An exposed beta strand poses an awkward chemical problem. Its backbone offers hydrogen bonds only to a partner in just the right place, while its side chains can put grease and charge next to each other. This site on the eukaryotic small ribosomal subunit protein uS10 has several such strands, with a helix alongside. An antibody has to cover valines, leucines and isoleucines while accommodating the lysines and acidic residues among them.

Every structure and binding outcome here comes from a prediction model, and none was measured.

The target sequence: MSDFQKEKVEEQEQQQQQIIKIRITLTSTKVKQLENVSSNIVKNAEQHNLVKKGPVRLPTKVLKISTRKTPNGEGSKTWETYEMRIHKRYIDLEAPVQIVKRITQITIEPGVDVEVVVASN

The starting antibody Fv: VH: QVQLVQSGAEVKKPGASVKVSCKASGYYFELDTIHWVRQAPGQGLEWMGRILLLIGQKKYAPRLQDRVTMTRDTSTSTVYMELSSLRSEDTAVYYCARMAQDPSRREYWGQGTTVTVSS VL: DVVMTQSPLSLPVTLGQPASISCKSSQSFLDGDRDELLNWFQQRPGQSPRRLIYEASKRDSGVPDRFSGSGSGTDFTLKISRVEAEDVGVYYCMQYLLGLLTFGQGTRLEIK

Binder residues are marked HC for the heavy chain or LC for the light chain, and numbering runs sequentially along each chain, with no antibody numbering scheme.

At the start, CDR-H2 sets HC L52, L54 and I55 against a patch formed by target K101, T104, I108 and V114. HC Q57 hydrogen bonds to the target backbone, HC R50 and K59 form salt bridges with target D113, and HC E30 pairs with target K101. In CDR-L1, LC S28 and L30 make backbone hydrogen bonds with target K64 and V62. Each mutant is built on the best design so far, the incumbent, and compared with it.

What happens with HC K to N at position 59 and LC L to E at position 30? The pair is predicted to be tolerated, and the starting design stays. HC N59 gives up the salt bridge to target D113. LC E30 keeps the backbone bond to target V62 and gains a salt bridge with target K64, but lies near the like charge of target E83. The gains and losses may simply cancel.

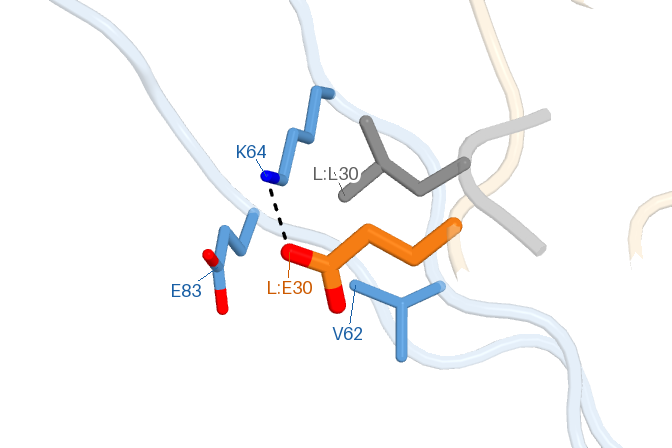
LC L to E at position 30 beside target V62, K64 and E83, with the old side chain gray, the new one orange and the target's residues blue. In every panel, a dashed line is a polar contact in that particular model; the text goes by what most predictions agree on, which may be fewer bonds.

How about HC R to K at position 105 with LC D to P at position 33? Predicted affinity holds about level, so neither is kept. HC K105 only grazes target V116 and V118, where the arginine had no consistent contact. The proline removes the salt bridge from LC D33 to target K61, which suggests that this charge pair contributes little.

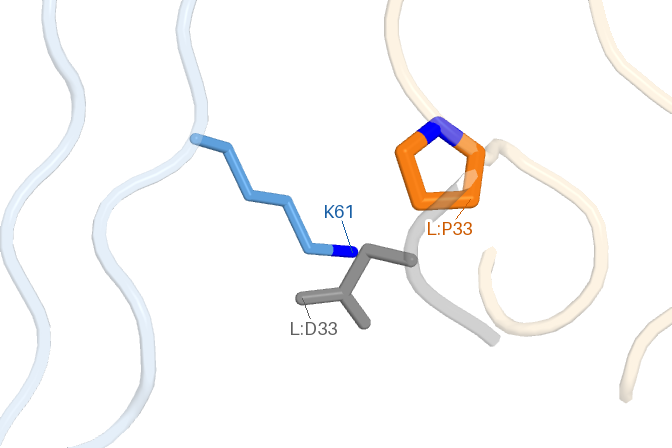
LC D to P at position 33, with target K61.

What comes of HC Y to H at position 27 and HC R to E at position 50? This mutant is predicted to be damaging and is dropped. It cannot be placed reliably on the target, so its contacts are unknown. HC Y27 had no lasting contact, whereas HC R50 paired with target D113. Facing that aspartate with another acid is a plausible cause, though the substitutions were not tested apart.

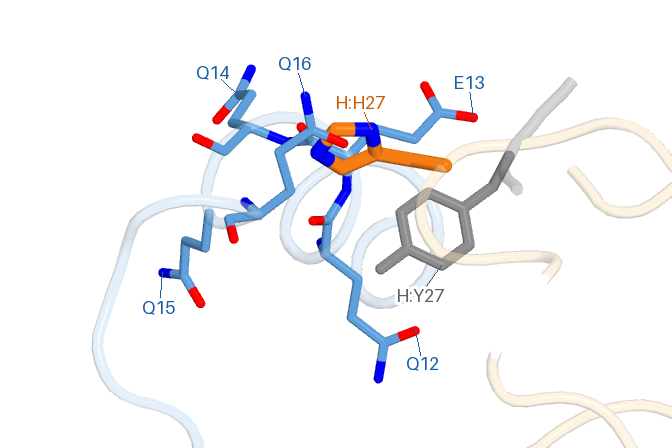
HC Y to H at position 27, with the mutant laid onto the earlier design's pose near target Q12 to Q16.

Does LC L to E at position 30 matter when paired with LC L to I at position 97? The combination is predicted to be harmless, and the incumbent stands. LC E30 retains the backbone bond to target V62 and rests against V62 and K64, this time without a salt bridge. LC I97 settles against target L63, which the leucine only brushed, but no net benefit follows.

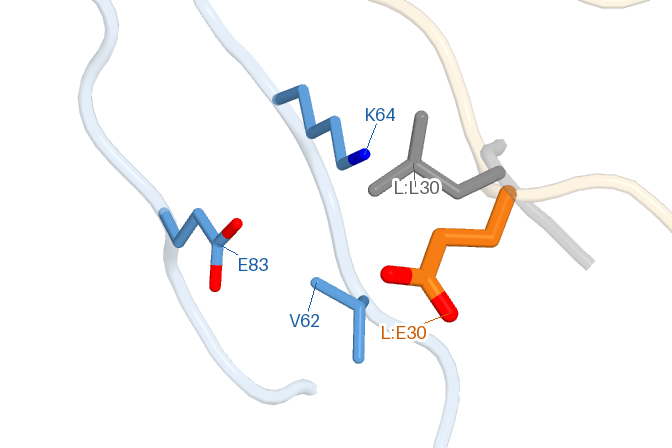
LC L to E at position 30, among target V62, K64 and E83.

What do HC R to Q at position 105 and LC L to Y at position 37 do? They are predicted to be advantageous, and this mutant becomes the incumbent. Neither old residue held a steady contact. In CDR-H3, HC Q105 now lies against target V117 and hydrogen bonds to the backbone of target V118, while LC Y37 just reaches target K61 and K88. A neutral amide suits an exposed backbone flanked by valines, although either substitution could be responsible.

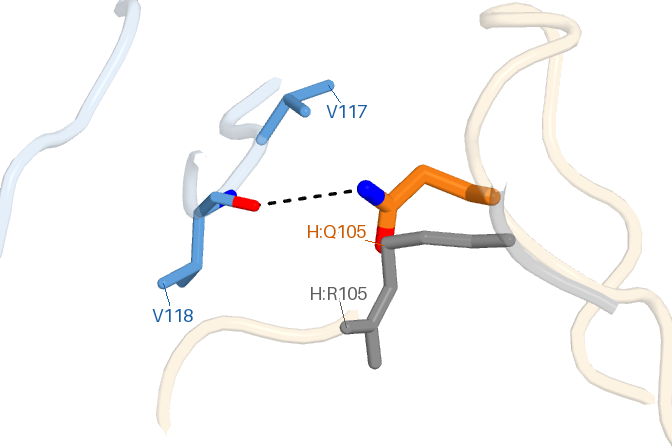
HC R to Q at position 105 beside target V117 and V118, with the old binder laid onto the new pose.

What follows from HC D to Y at position 32 and LC L to V at position 30? Predicted affinity rises, and both are carried forward. The aspartate in CDR-H1 had no regular partner, but HC Y32 leans on target V118. LC V30 preserves the backbone bond and packing with target V62, though it loses touch with target K64 in this model. Elsewhere, hydrogen bonds appear between HC Y28 and target Q18, and between the HC Q101 backbone and target E115. Covering a valine with an aromatic ring probably contributes, but this pair cannot establish that.

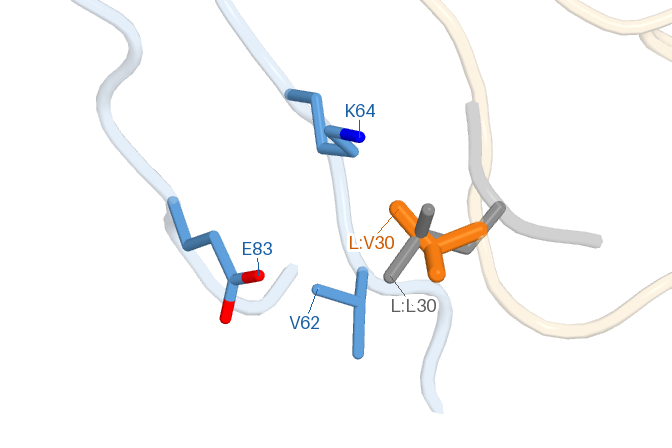
LC L to V at position 30, with target V62, K64 and E83.

What about LC R to G at position 34 alone? It is superior by the score and joins the incumbent. Neither residue makes a sustained contact with the target, and HC Y28 actually loses its packing against target V118, so the contacts do not explain the gain. Glycine might let CDR-L1 adopt a more comfortable shape.

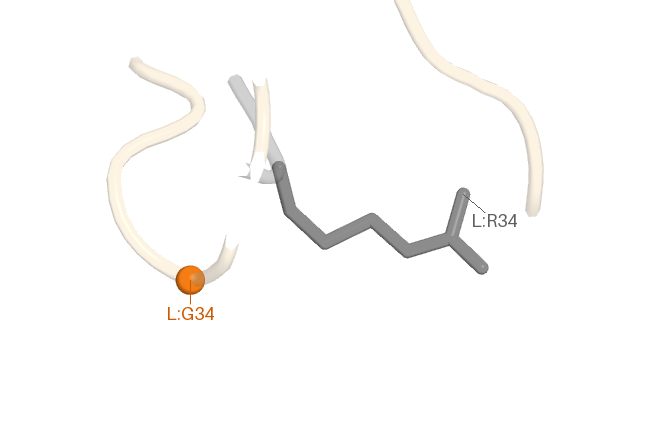
LC R to G at position 34, with the old binder laid onto the new pose and no target residue near enough to draw.

How does the design take HC T to S at position 33 and LC D to N at position 35? The pair is predicted to be harmful and is discarded. Neither position engages the target before or after. LC F29 loses its contact with target K61, which hints at an indirect effect on loop shape, but the cause remains unclear.

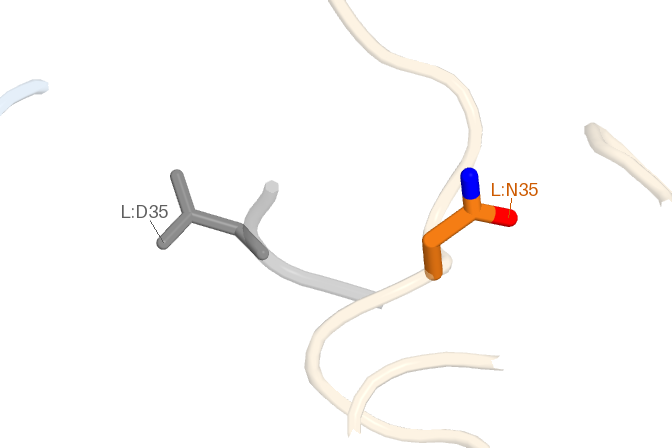
LC D to N at position 35, with the old binder laid onto the new pose and no target residue within drawing range.

What is the effect of HC L to N at position 52 with HC A to L at position 100? They are predicted to destabilize the complex, and the incumbent stays. HC L52 sat against target V114, which the polar asparagine hardly reaches. HC L100 contacts target E115 as the alanine did, while HC K59 loses its salt bridge to target D113. A looser fit of CDR-H2 in this combination may be to blame.

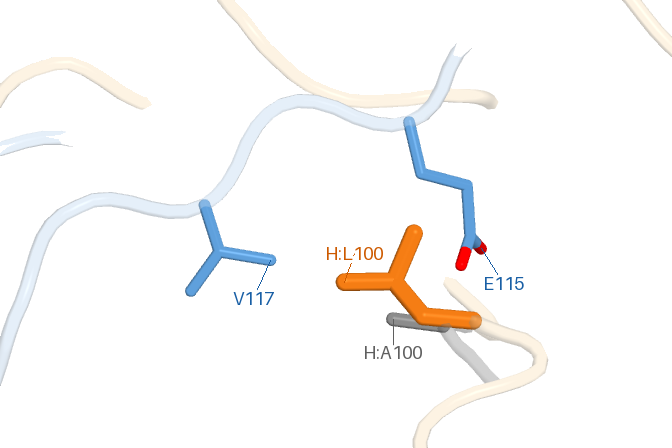
HC A to L at position 100, near target E115 and V117.

And if HC L to N at position 52 comes with HC D to E at position 102? Predicted affinity falls, so neither is adopted. Here HC N52 trades packing on target V114 for a hydrogen bond to its backbone. HC E102 still touches target V117, but the backbone bonds from HC positions 101 and 102 to target E115 are gone, as is the contact from HC A100. The longer acid may unsettle CDR-H3, despite some new packing by HC Q101.

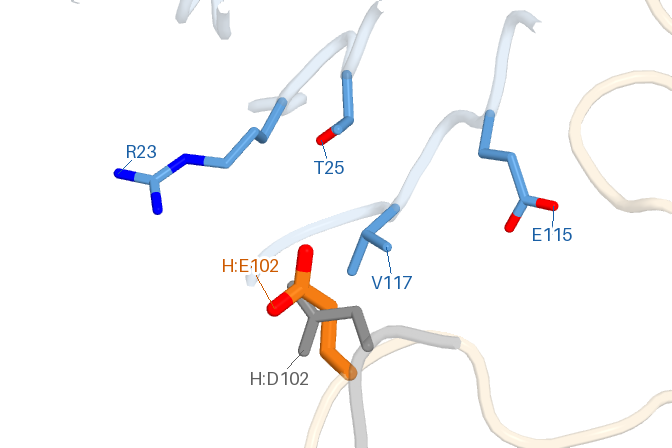
HC D to E at position 102, with target R23, T25, E115 and V117.

What do neighboring substitutions in CDR-H3 bring, HC M to L at position 99 and HC A to L at position 100? They are predicted to be tolerated, without displacing the incumbent. HC position 99 stays out of contact, and HC L100 takes over the alanine's packing against target E115. Nearby, HC Y28 and Y32 gain contacts with target V118 as HC L31 loses its own. There appears to be room for leucine at HC position 100, with no evident reward.

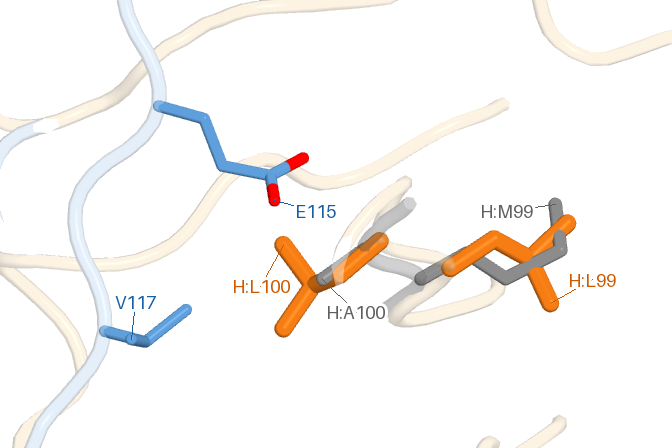
HC A to L at position 100 and HC M to L at position 99, with target E115 and V117.

How does HC L to N at position 52 fare alongside LC Y to L at position 96? Predicted affinity is essentially unchanged, and the mutant is set aside. HC N52 again bonds to the backbone of target V114, and LC L96 loses the tyrosine's faint contact with target E115. That hydrogen bond may compensate for the lost leucine packing. Asparagine is thus not always costly here, and its earlier results probably depended on the accompanying substitutions.

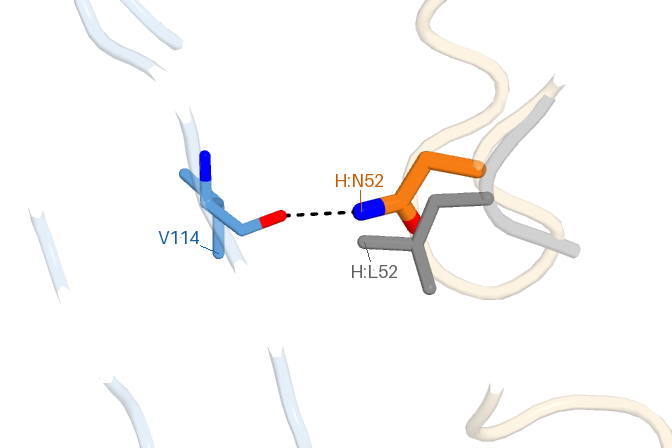
HC L to N at position 52, beside target V114.

What if LC V to L at position 30 restores the original residue, together with LC D to N at position 35? The mutant is about equal by the score, so the valine and aspartate remain. LC L30 keeps the backbone bond to target V62 and extends to target E83, and LC D31 gains contacts with target K61 and V62. LC N35 stays out of contact. Leucine, valine and glutamate all preserve the same backbone bond, which may be why LC position 30 is so permissive.

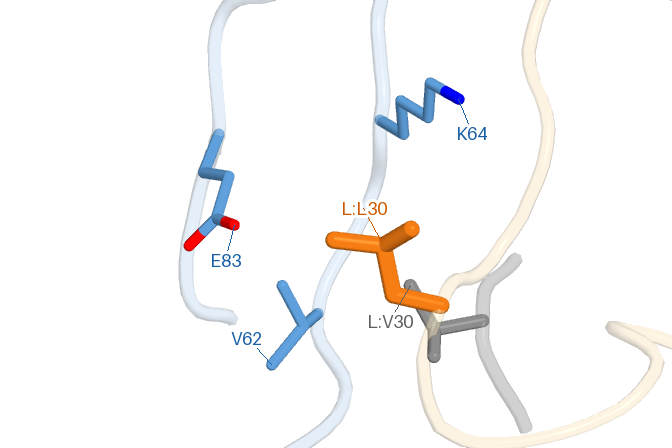
LC V to L at position 30, next to target V62, K64 and E83.

Where do HC L to Y at position 52 and LC L to M at position 98 lead? Predicted affinity falls sharply, and both are rejected. HC Y52 keeps contact with target V114 and adds target T104. LC M98 stays on target T27 but exchanges target I86 for S28. The ring may crowd CDR-H2, or leaving the hydrophobic isoleucine may be expensive, and the contacts cannot separate these explanations.

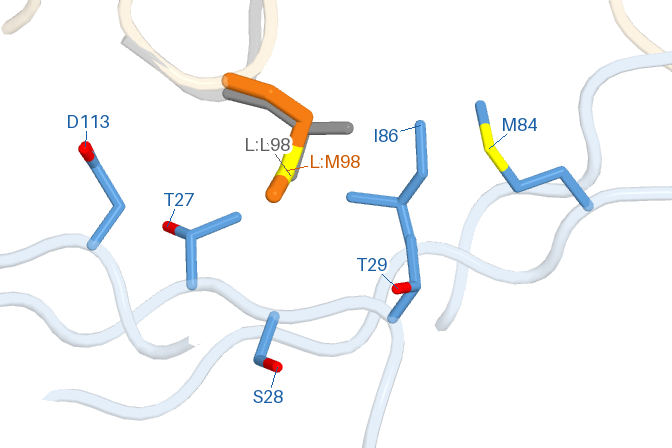
LC L to M at position 98, with target residues including T27, S28, M84 and I86.

What does HC Q to R at position 57 do by itself? It is predicted to be severely damaging, and the glutamine stays. HC Q57 hydrogen bonded to the backbone of target V112 and V114 and lay against V114. Arginine loses all of this and rests on target I108, which HC I55 no longer contacts. A glutamine amide can both donate and accept hydrogen bonds, whereas the longer arginine side chain only donates, a likely mismatch for this stretch of backbone.

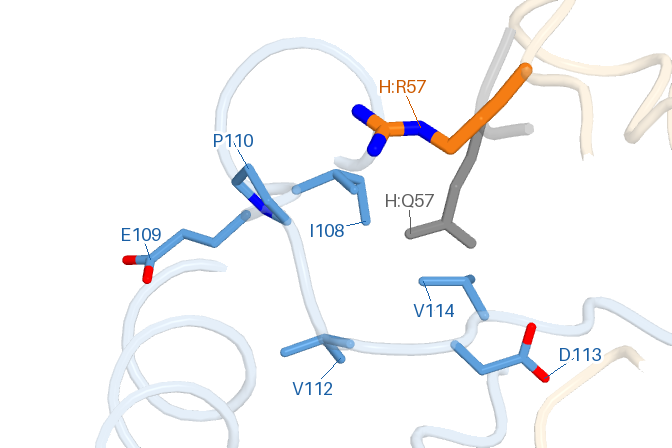
HC Q to R at position 57, with target residues including I108, V112, D113 and V114.

How does LC Y to K at position 37 play out? It is inferior by the score and is not kept. The tyrosine only skimmed target K61, while the lysine brings a positive charge close to target K88. CDR-H3 also loses its packing and backbone bonds with target E115. Repulsion is a reasonable explanation, perhaps with effects that spread to the neighboring loop.

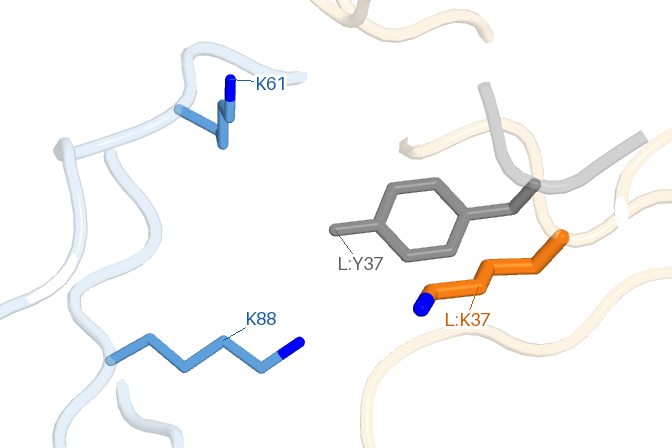
LC Y to K at position 37, with target K61 and K88.

And LC Y to L at position 37? This reversion is predicted to be harmless, and the incumbent keeps its tyrosine. The light contact with target K61 disappears, while LC E36 picks up one with that lysine. Since either neutral residue serves, the earlier gain from introducing LC Y37 with HC Q105 probably owed more to the glutamine.

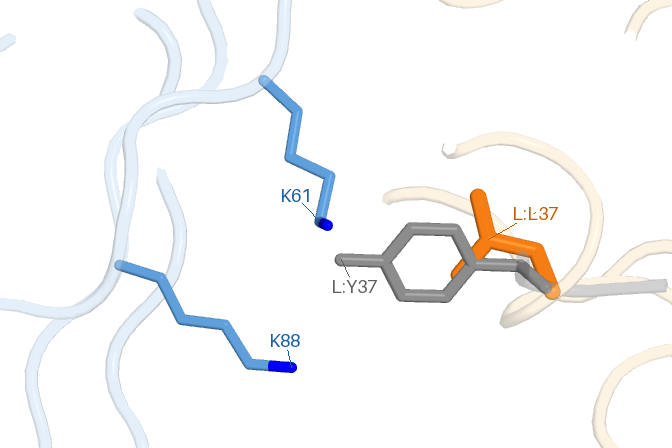
LC Y to L at position 37, with target K61 and K88.

The best design overall is therefore the one completed by LC R to G at position 34. It also carries HC D to Y at position 32, HC R to Q at position 105, LC L to V at position 30 and LC L to Y at position 37. It is far superior to the start by the score, and its interface is predicted with confidence.

Its sequence: VH: QVQLVQSGAEVKKPGASVKVSCKASGYYFELYTIHWVRQAPGQGLEWMGRILLLIGQKKYAPRLQDRVTMTRDTSTSTVYMELSSLRSEDTAVYYCARMAQDPSQREYWGQGTTVTVSS VL: DVVMTQSPLSLPVTLGQPASISCKSSQSFVDGDGDEYLNWFQQRPGQSPRRLIYEASKRDSGVPDRFSGSGSGTDFTLKISRVEAEDVGVYYCMQYLLGLLTFGQGTRLEIK

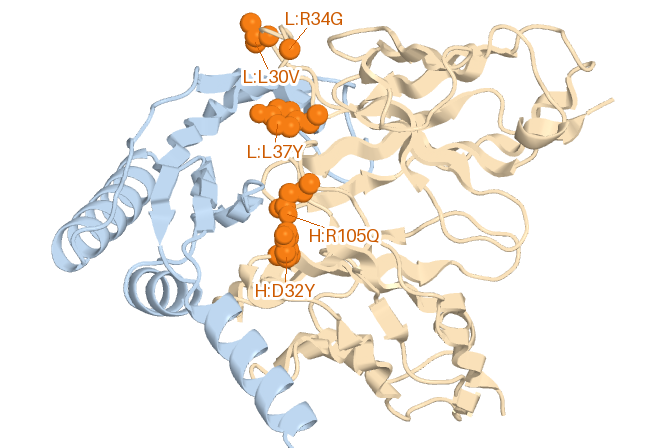
The whole final complex, with the target pale blue, the binder pale orange and the side chains that differ from the start shown as orange spheres.

Above all, the predictions favor a binder that satisfies the target's exposed backbone and covers the valines beside it. Along target V112 to V118, the clearest requirement is the amide of HC Q57. The favored design adds an aromatic ring at HC position 32 over target V118, a neutral glutamine at HC position 105 against target V117, and a CDR-H3 backbone that bonds to target E115. Aliphatic residues at HC positions 52, 54 and 55 cover the patch between strand and helix, although asparagine can serve at 52. HC R50 and K59 meet target D113, with the lysine apparently more dispensable, and HC E30 meets target K101.

On the light chain, the predictions favor backbone pairing from LC positions 28 and 30 to target K64 and V62, with latitude in the side chain at 30. Hydrophobic LC F29, L97 and L98 gather around target I86, glycine is preferred to arginine at LC position 34, and LC position 37 does well with a neutral residue. The clearest things to avoid are arginine at HC position 57 and lysine at LC position 37. Glutamate at HC position 50 or 102, tyrosine at HC position 52, serine at HC position 33 and methionine at LC position 98 also deserve caution, though each was seen only alongside another substitution.